Biochemist: The target is a bacterial SCP2 domain-containing protein: MSLKELFAGLQEKINSDPSKIAGIAATYQFCLSGEGGGDYNVVFADGTGQVNEGLADNANITIRMEAVDFLDLTTGKLDAMGAFMTGKLKVEGDMSLAMRLQGLLG

The starting antibody Fv, numbered sequentially along each chain, is: VH: QITLKESGPTLVKPTQTLTLTCTFSGFDLDARGSGVSWIRQPPGKALEWLASILGNDETVNNPSLKSRLTVTKDTSKNQVVLTMTNMDPVDTATYYCARNLFLGFVALGFDVWGQGTLVTVSS VL: DIQMTQSPSSLSTSVGDRVTITCRASQGVESWLAWYQQKPGKAPKLLIYAASSLQSGVASRFSGSGSGTDFTFTISSLQPEDVATYFCQQSIDEPPTFGQGTKLEIK

This is the structural model for those sequences.
């Protein structure tokens, strides 16, 4: 599975269940390095979410991982707490938004 | 009320293996978002994190020591066990076990500590 | 490893004074920084997590601020029971690392 396919699937998930994003007004930035990597952002506003390729101007929270580790995270092969503790998953920004991320990716 | 207490030998000889037991109460170490860590403090020096064991049995070891460290848990006894091989006089320290503090998956520090046990490594 | 450097290494001041202790990280740690109090012969006690969040049961005279590499811990009005060594600790990267401590005494 490629990152493009993963983020396309995320867009579909957001569209299919708007209740999961109710009340979120924030921009999530994903900076995914290494082979097959790339930058993606998800903008939540007005009860909707839009997945975009590239860097956002004003991200409220930024997630940094190697792309292969991110794919393992989304499939459950890599646990988020262990990934954070070992530095494979780096989080910058609003801590309260980090809590909502686990529900969105998982 | 959450408590943790370290137990084990207070004196070991160089090259021996140290085994310390952390007995805890007041929380569920099988729950998601839980963890216990081992942290040591050499006399007059900064604290040094050694390892953590998480609710899903995953362990995370300090990379500089990871070939020497093993951490296990037995939640039927409310215990976490640290094993550290090839002890040297520089490993003389007070050894603590502590509960990890998390917010979701984000590690925030250590919110409840045992009293600590001094382990001296000497001939 | 990320090095945490505290300043000053020791401080002597009077009851009621404002106390300020700084912590500098060798690289950016965002807001993933904690402050601990340790009294002689005792285990550390968590005071502040996530740079500025007060741990439950901790007196409101304690506070923290900063982000990135530079952090400040403040006691707004020093009390006799605040005599201790204070440590910062980062949790952004493995291994989590601690500052060398600041020893606080009362004149």
């Amino acid at each position: 599975m490629s990152l493009k396919e993963l983020f396309a699937g995320l867009q579909e998930k957001i569209n299919s269940d708007p209740s999961k994003i109710a009340g979120i007004a924030a921009t999530y930035q994903f900076c995914l390095s290494g082979e097959g990597g790339g930058d993606y952002n998800v903008v939540f506003a007005d009860g909707t979410g839009q997945v975009n390729e590239g860097l956002a101007d004003n991200a409220n929270i930024t997630i940094r991982m190697e792309a292969v580790d991110f794919l393992d995270l989304t499939t459950g092969k890599l646990d988020a707490m262990g990934a954070f503790m070992t530095g494979k998953l780096k989080v910058e920004g609003d801590m309260s938004l980090a809590m909502r991320l686990q529900g969105l990716l998982g | 009320q959450i408590t943790l207490k370290e137990s084990g030998p207070t004196l070991v000889k160089p090259t021996q293996t140290l085994t310390l037991t952390c007995t805890f109460s007041g929380f569920d170490l099988d729950a998601r978002g839980s963890g216990v860590s081992w942290i040591r403090q050499p006399p007059g020096k900064a604290l040094e994190w050694l390892a953590s064991i998480l609710g899903n049995d995953e362990t995370v070891n300090n990379p500089s020591l990871k070939s020497r460290l093993t951490v296990t848990k037995d939640t039927s006894k409310n215990q976490v066990v640290l094993t550290m091989t090839n002890m040297d006089p520089v490993d003389t320290a007070t050894y603590y076990c502590a509960r990890n503090l998390f917010l979701g998956f984000v590690a925030l520090g250590f919110d409840v500590w045992g009293q600590g046990t001094l382990v001296t490594v000497s001939s | 490893d990320i090095q945490m450097t505290q300043s000053p290494s020791s401080l002597s001041t009077s009851v009621g004074d404002r106390v300020t202790i700084t912590c500098r990280a060798s690289q950016g740690v965002e807001s993933w920084l904690a402050w601990y109090q340790q009294k002689p012969g005792k285990a550390p006690k968590l005071l502040i997590y996530a740079a500025s969040s007060l741990q439950s049961g901790v007196a409101s005279r304690f506070s923290g601020s900063g982000s990135g590499t530079d952090f400040t811990f403040t006691i707004s009005s020093l009390q006799p029971e605040d005599v201790a060594t204070y440590f910062c600790q980062q949790s952004i990267d493995e291994p989590p690392t601690f500052g060398q401590g600041t020893k606080l005494e009362i004149k």

Structural biologist: Every structure and binding effect we discuss is inferred by computation, not observed.

Biochemist: In the first round, does the light-chain p.Ile92Tyr variant bind more tightly than the starting design?

Structural biologist: Yes, it is predicted to bind far more tightly. In CDR-L3, Ile92 only grazes target Phe84 and Lys90. Tyrosine lies against Lys90, on a target strand, and a backbone hydrogen bond forms between them. That firmer attachment may explain the gain. This variant becomes the baseline, the best design so far, on which the next replacement is made.

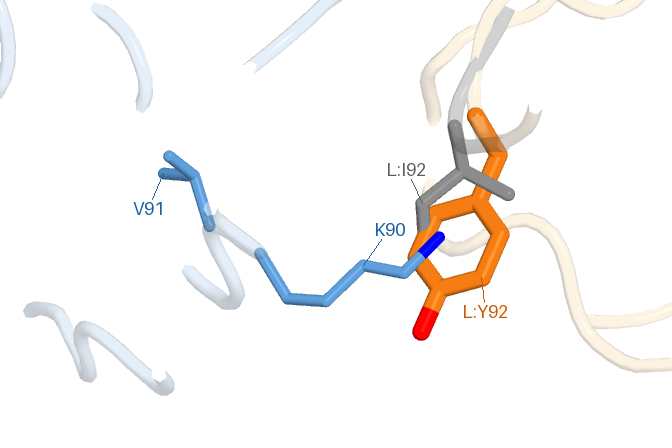
Light-chain p.Ile92Tyr beside target Lys90 and Val91, with the old side chain gray, the new one orange and target residues blue. Each close-up shows one of several predicted models, with close polar atoms joined by dashes; the text goes by what most predictions agree on, which may be fewer bonds.

Biochemist: Could heavy-chain p.Phe105Ile weaken the interaction?

Structural biologist: Unlikely; predicted binding stays similar. This CDR-H3 phenylalanine occupies a largely hydrophobic patch. Isoleucine still reaches target Ala80, Leu89, Leu101 and Gln102, but gives up Met81, Phe84, Val91 and Ala98, while light-chain Trp32 picks up target Phe84. A smaller nonpolar side chain seems adequate, though the baseline keeps phenylalanine.

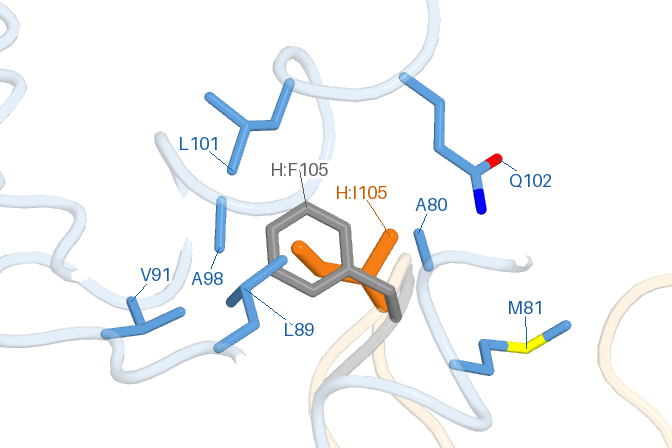
Heavy-chain p.Phe105Ile among target Ala80, Met81, Leu89, Leu101 and Gln102.

Biochemist: Where does heavy-chain p.Arg32Leu belong: stronger binder, weaker binder, or no change?

Structural biologist: Weaker binder, by prediction. Arg32 in CDR-H1 just brushes target Gln102, and leucine makes no lasting contact. Losing a long, charged side chain might matter, but so faint a contact hardly explains the decline. Arginine stays.

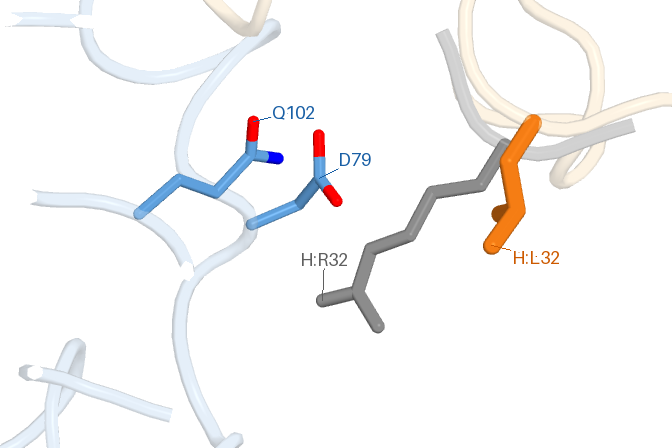
Heavy-chain p.Arg32Leu with target Asp79 and Gln102.

Biochemist: Suppose heavy-chain p.Val60Ile + light-chain p.Glu94Ser were introduced. What would happen to binding?

Structural biologist: It is expected to improve. In CDR-H2, isoleucine meets target Met85 and Thr86 just as valine does. In CDR-L3, glutamate rests against target Thr86, whereas the small, neutral serine only skims Met85. Other contacts shift too, with heavy-chain Asn100 gaining target Met81 and heavy-chain Leu103 losing target Met95. This round cannot apportion the credit, and both replacements enter the baseline.

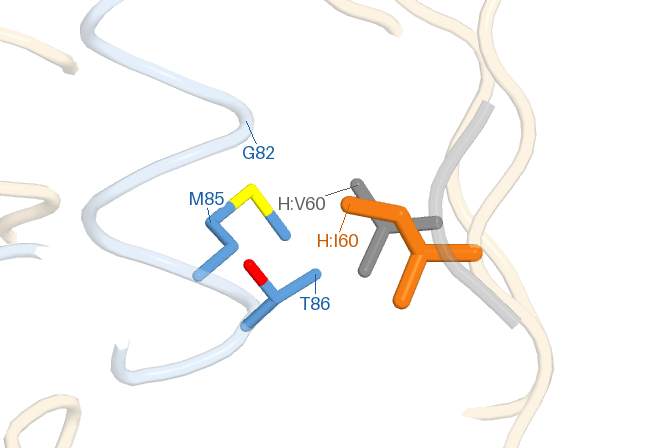
Heavy-chain p.Val60Ile near target Gly82, Met85 and Thr86.

Biochemist: Compare the heavy-chain p.Leu54Phe variant with the baseline: which binds more tightly?

Structural biologist: The baseline, by a wide predicted margin. Leu54 in CDR-H2 sits against target Met81. Phenylalanine keeps that contact and spreads onto Asp79, Gly82 and Met85, so lost contact is not the explanation. Perhaps the rigid ring fits poorly against this target helix. Leucine is retained.

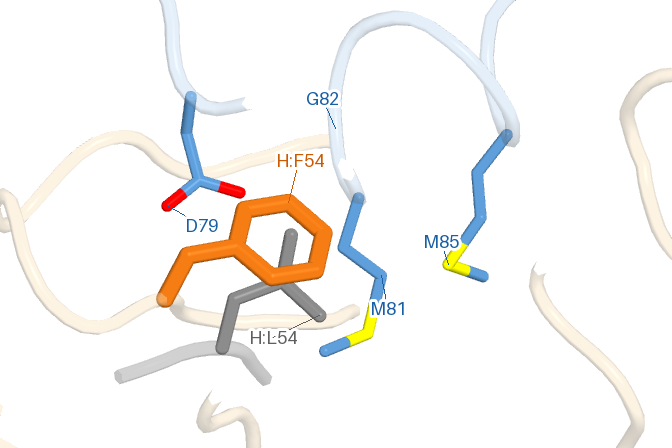
Heavy-chain p.Leu54Phe alongside target Asp79, Met81, Gly82 and Met85.

Biochemist: Evaluate heavy-chain p.Phe102Leu + light-chain p.Ser94Val: better binder, worse binder, or equivalent?

Structural biologist: A much worse binder, as modelled. At CDR-H3 position 102, leucine holds target Met81 but loses Ala80, while the CDR-L3 valine engages target Met85 more fully than serine. Elsewhere, target Lys90 loses its backbone hydrogen bond with light-chain Tyr92 and its salt bridge with light-chain Asp93. That loosening could be the cost, though neither replacement can be singled out. Neither is kept.

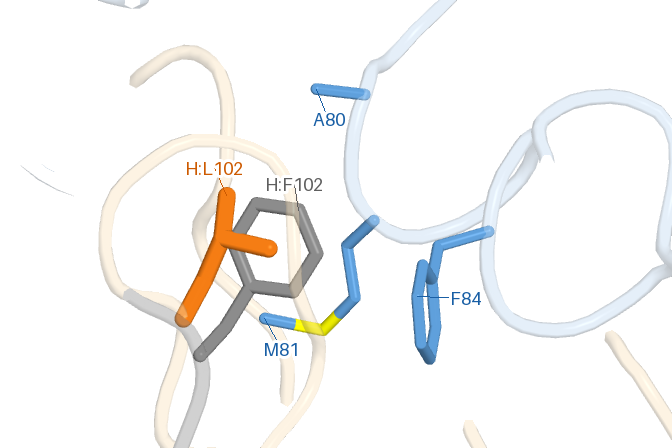
Heavy-chain p.Phe102Leu beside target Ala80, Met81 and Phe84.

Biochemist: Does heavy-chain p.Phe102Tyr + p.Phe105Asp give tighter binding than the baseline?

Structural biologist: No, predicted binding is far weaker. In the baseline, Phe102 contacts target Ala80 and Met81, and Phe105 lies among residues including target Leu73, Leu89 and Leu105. The variant cannot be placed reliably, so its contacts are unknown. Burying aspartate's charge among leucines is plausibly costly, but the tyrosine may contribute. The pair is dropped.

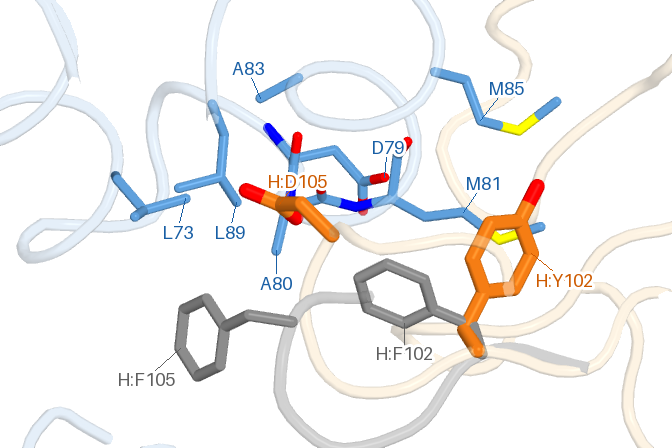
Heavy-chain p.Phe102Tyr + p.Phe105Asp laid onto the earlier design's pose, with target Leu73, Ala80, Met81 and Leu89.

Biochemist: Could light-chain p.Trp32Leu weaken the interaction?

Structural biologist: Unlikely; it is predicted to strengthen it. The CDR-L1 tryptophan touches target Val91 and Met95 and hydrogen-bonds to the Val91 backbone. Leucine gives up that bond and settles against Phe84 and Met95. Heavy-chain Leu54 and Phe102 also regain target Met85, and heavy-chain Leu103 regains target Met95. The smaller side chain may let the hydrophobic surfaces seat better. It joins the baseline.

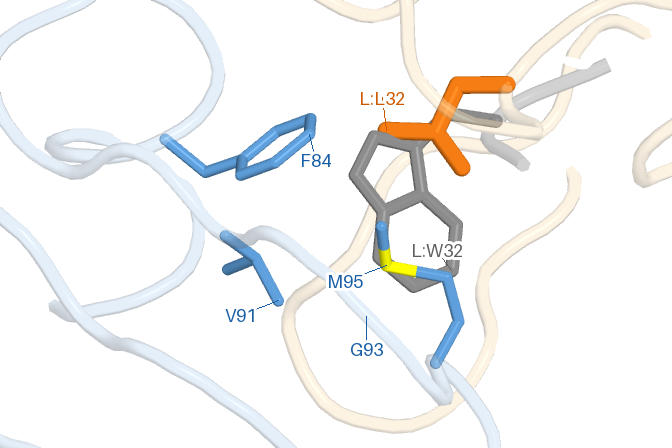
Light-chain p.Trp32Leu with target Phe84, Val91, Gly93 and Met95.

Biochemist: How would you sort light-chain p.Ser91Thr: stronger, weaker, or no change?

Structural biologist: No change in computed binding. Serine and threonine at this CDR-L3 position both make only glancing contact with target Phe84, so the extra methyl group apparently adds little. Serine remains.

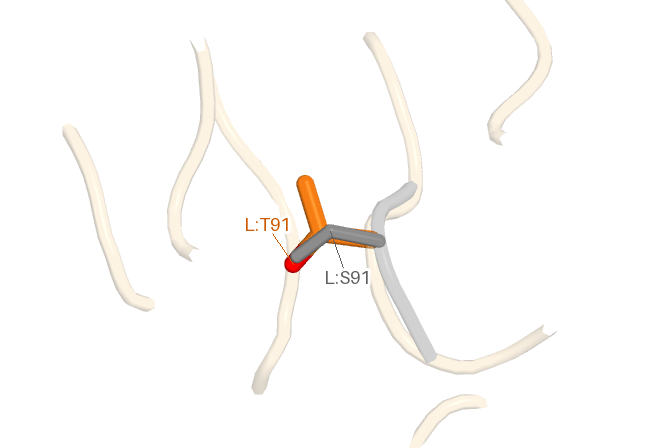
Light-chain p.Ser91Thr, with no target residue close enough to be drawn.

Biochemist: What would happen with heavy-chain p.Phe105Tyr + p.Val106Trp?

Structural biologist: Binding is predicted to weaken sharply. In the baseline's CDR-H3, Phe105 nestles among target residues including Met81, Phe84, Leu89 and Val91, while Val106 meets target Phe84 and Met95. No trustworthy arrangement emerges for the variant. An added hydroxyl and a bulky indole might overcrowd this nonpolar site, but their effects are not separated. The baseline stands.

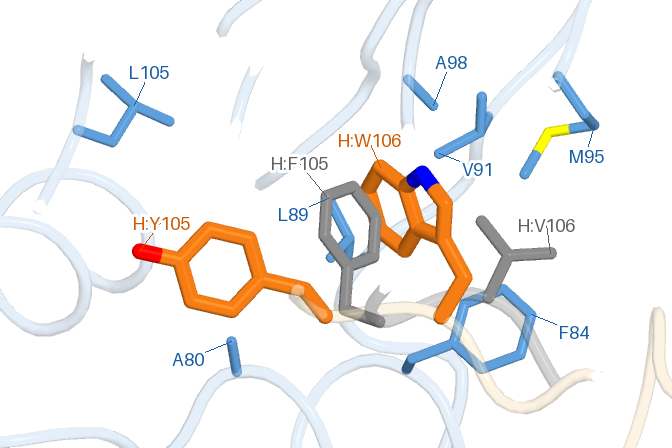
Heavy-chain p.Phe105Tyr + p.Val106Trp with target Phe84, Leu89, Val91 and Met95.

Biochemist: Which binds more tightly, the baseline or heavy-chain p.Gly55Tyr + light-chain p.Glu30Ser?

Structural biologist: The variant, according to the prediction. Gly55 in CDR-H2 has no stable contact, whereas tyrosine lies against target Asp79 and Met81 and hydrogen-bonds to Asp79. In CDR-L1, serine removes a negative charge near target Glu92 and keeps the hydrogen bond to the target Gly93 backbone, though contact with Met95 goes. Light-chain Tyr92 also gains a hydrogen bond to target Glu92. Added contact and reduced repulsion could each help, and both replacements are carried forward.

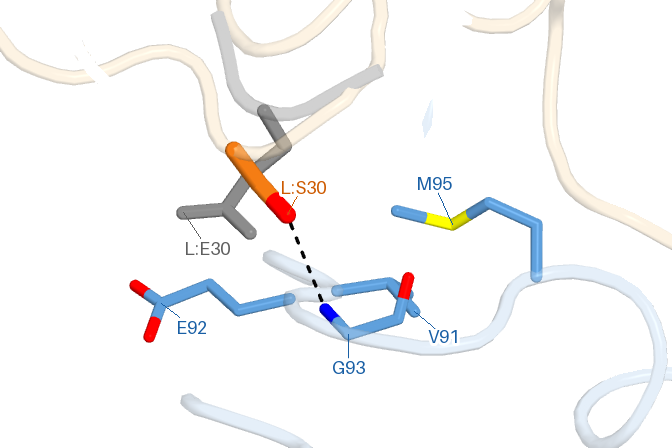
Light-chain p.Glu30Ser near target Val91, Glu92, Gly93 and Met95.

Biochemist: Is heavy-chain p.Ala107Leu better, worse, or equivalent?

Structural biologist: Equivalent, as computed. The CDR-H3 alanine already touches target Phe84. Leucine extends to target Met85, which heavy-chain Trp49 now meets too. There seems to be room for the bulk but no reward for it, so alanine stays.

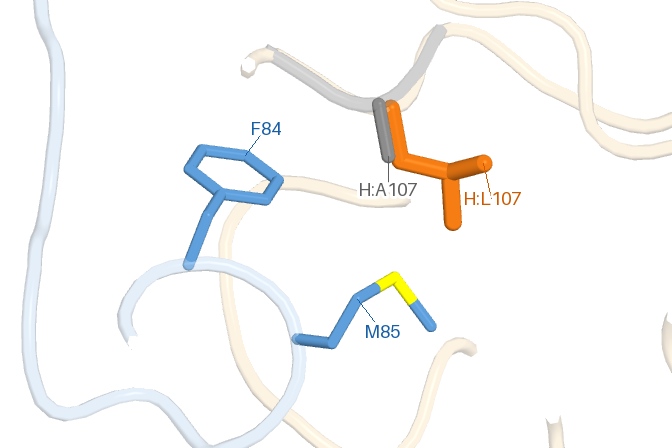
Heavy-chain p.Ala107Leu beside target Phe84 and Met85.

Biochemist: Does the heavy-chain p.Val106Leu + light-chain p.Asp93Lys variant bind more tightly than the baseline?

Structural biologist: No, much less tightly in the prediction. Leucine preserves valine's contacts with target Phe84, Val91 and Met95 and adds Ala98. In CDR-L3, Asp93 forms a salt bridge with target Lys90, whereas the replacement lysine finds no steady partner. Reversing that charge is a likely cause, although crowding by leucine cannot be excluded. Both are set aside.

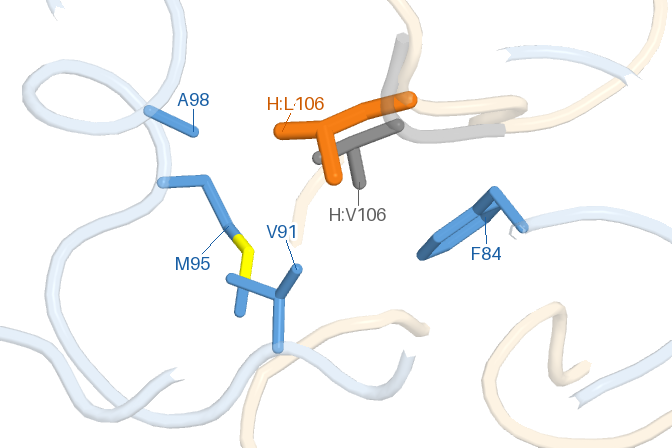
Heavy-chain p.Val106Leu among target Phe84, Val91, Met95 and Ala98.

Biochemist: Could heavy-chain p.Leu103Ser + light-chain p.Asp93Glu weaken binding?

Structural biologist: Yes, a large loss is predicted. Leu103 in CDR-H3 leans on target Met95 and Met99, while serine merely skims that helix. Heavy-chain Phe105 also loses target Phe84. Glutamate maintains the salt bridge to target Lys90, but without aspartate's close packing. Uncovering the methionines may be responsible, though the longer acid could also hurt. Neither goes forward.

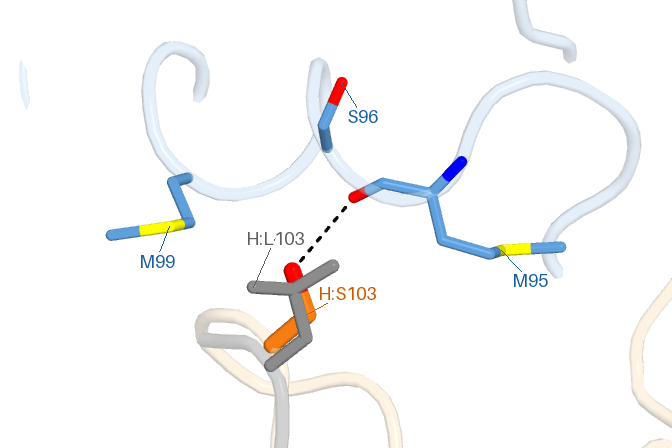
Heavy-chain p.Leu103Ser near target Met95, Ser96 and Met99.

Biochemist: Which bin suits heavy-chain p.Ser34Phe + p.Asn100Asp: stronger, weaker, or no change?

Structural biologist: No change is predicted. Before and after, position 34 in CDR-H1 only grazes target Met81, and position 100 in CDR-H3 only grazes target Met85. Such marginal contact may be why the added ring and charge make little difference together. The baseline is unchanged.

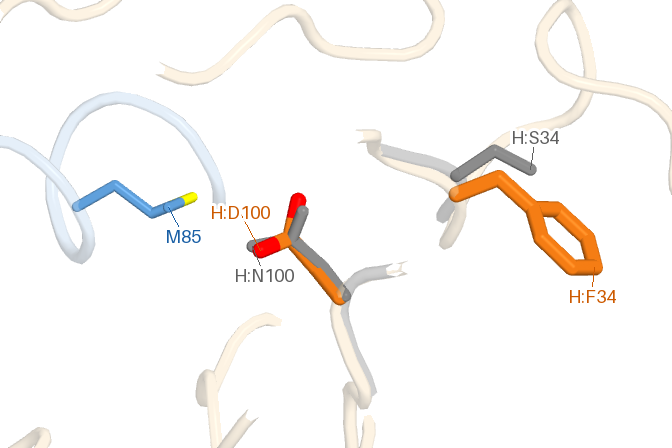
Heavy-chain p.Ser34Phe + p.Asn100Asp with target Met85.

Biochemist: Suppose heavy-chain p.Ile60Val restores the starting residue. What happens?

Structural biologist: Little change in binding is expected. Either side chain rests against target Met85 and Thr86. This suggests that the fourth round's gain owes more to light-chain p.Glu94Ser, although the surrounding design now differs. Isoleucine remains in the baseline.

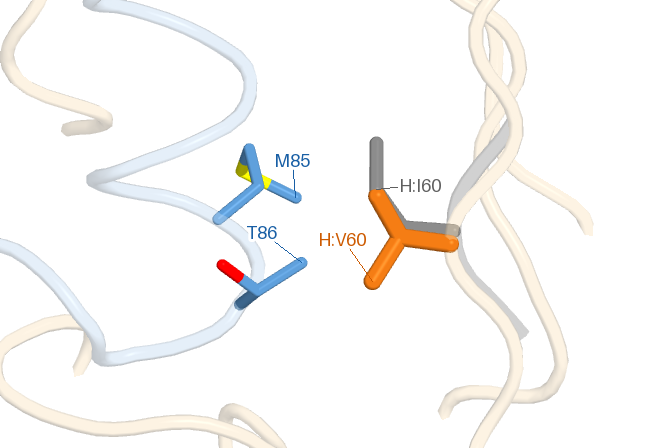
Heavy-chain p.Ile60Val beside target Met85 and Thr86.

Biochemist: Compare heavy-chain p.Gly33Glu + p.Phe102Arg with the baseline: which binds more tightly?

Structural biologist: Neither; their predicted binding looks equivalent. Gly33 in CDR-H1 scarcely reaches target Met81, whereas glutamate lies against it and hydrogen-bonds to target Gln102. Arginine keeps phenylalanine's contact with target Met81 but loses Met85. Heavy-chain Tyr55 also loses target Met81, and heavy-chain Phe105 loses target Phe84 and Val91. Gains and losses may cancel, and the pair is not adopted.

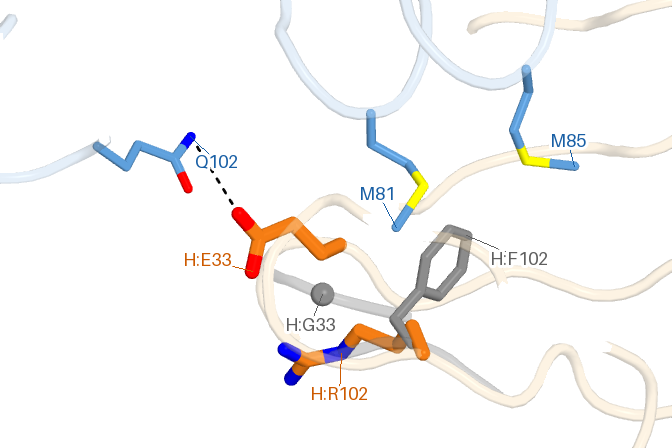
Heavy-chain p.Gly33Glu + p.Phe102Arg with target Met81, Met85 and Gln102.

Biochemist: Evaluate light-chain p.Ser31Asn: better, worse, or equivalent?

Structural biologist: Equivalent, as modelled. The CDR-L1 serine lightly touches target Gly93 and Met95, and asparagine makes a hydrogen bond to the Gly93 backbone. That bond may only repay the cost of displacing water. Serine is kept.

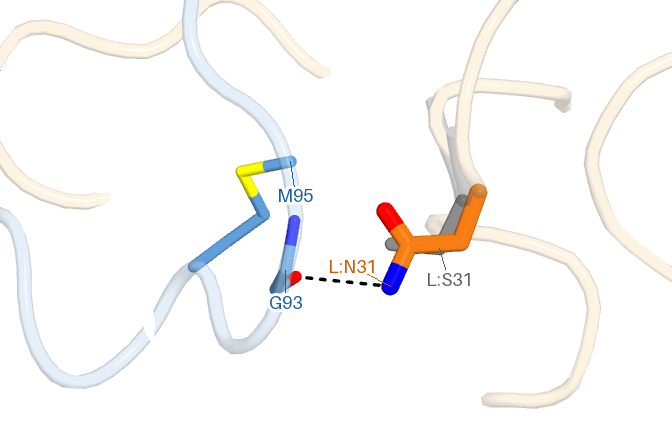
Light-chain p.Ser31Asn near target Gly93 and Met95.

Biochemist: Which design is best overall?

Structural biologist: The baseline from the eleventh round, predicted to bind far better than the start. It carries heavy-chain p.Gly55Tyr + p.Val60Ile and light-chain p.Glu30Ser + p.Trp32Leu + p.Ile92Tyr + p.Glu94Ser.

Its sequence is: VH: QITLKESGPTLVKPTQTLTLTCTFSGFDLDARGSGVSWIRQPPGKALEWLASILYNDETINNPSLKSRLTVTKDTSKNQVVLTMTNMDPVDTATYYCARNLFLGFVALGFDVWGQGTLVTVSS VL: DIQMTQSPSSLSTSVGDRVTITCRASQGVSSLLAWYQQKPGKAPKLLIYAASSLQSGVASRFSGSGSGTDFTFTISSLQPEDVATYFCQQSYDSPPTFGQGTKLEIK

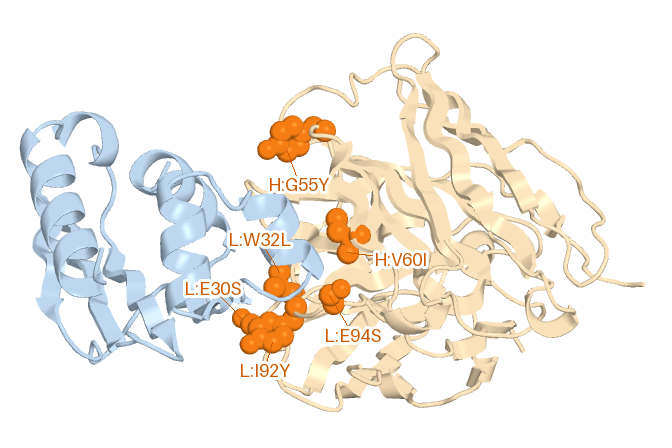
The whole final complex, with the target pale blue, the binder pale orange and side chains that differ from the start as orange spheres.

Biochemist: So what does this target want from a binder?

Structural biologist: The predictions favor a nonpolar center over target Met81, Phe84, Met85, Val91, Met95 and Met99. Heavy-chain Leu54, Phe102, Leu103, Phe105, Val106 and Ala107 supply it, along with light-chain position 32, where leucine outperforms tryptophan. The heavy chain has some latitude: it accepts isoleucine at 105, leucine at 107, valine or isoleucine at 60, and even arginine at 102 when paired with Glu33.

Around that center, they favor matched polar groups. Light-chain Tyr92 lies along target Lys90 and Glu92, light-chain Asp93 pairs with that lysine, and heavy-chain Tyr55 bonds to target Asp79. Favored designs also have small, neutral serines instead of glutamates at light-chain 30 and 94, though these, like Tyr55, arrive in paired replacements.

They disfavor phenylalanine at heavy-chain 54 and leucine at heavy-chain 32. From paired replacements only, they also caution against polar side chains at heavy-chain 103 or 105, tryptophan at heavy-chain 106, a positive charge at light-chain 93, and heavy-chain Leu102 combined with light-chain Val94. Extra contact alone often brings no predicted benefit, so choose side chains whose size and charge suit the surface they face.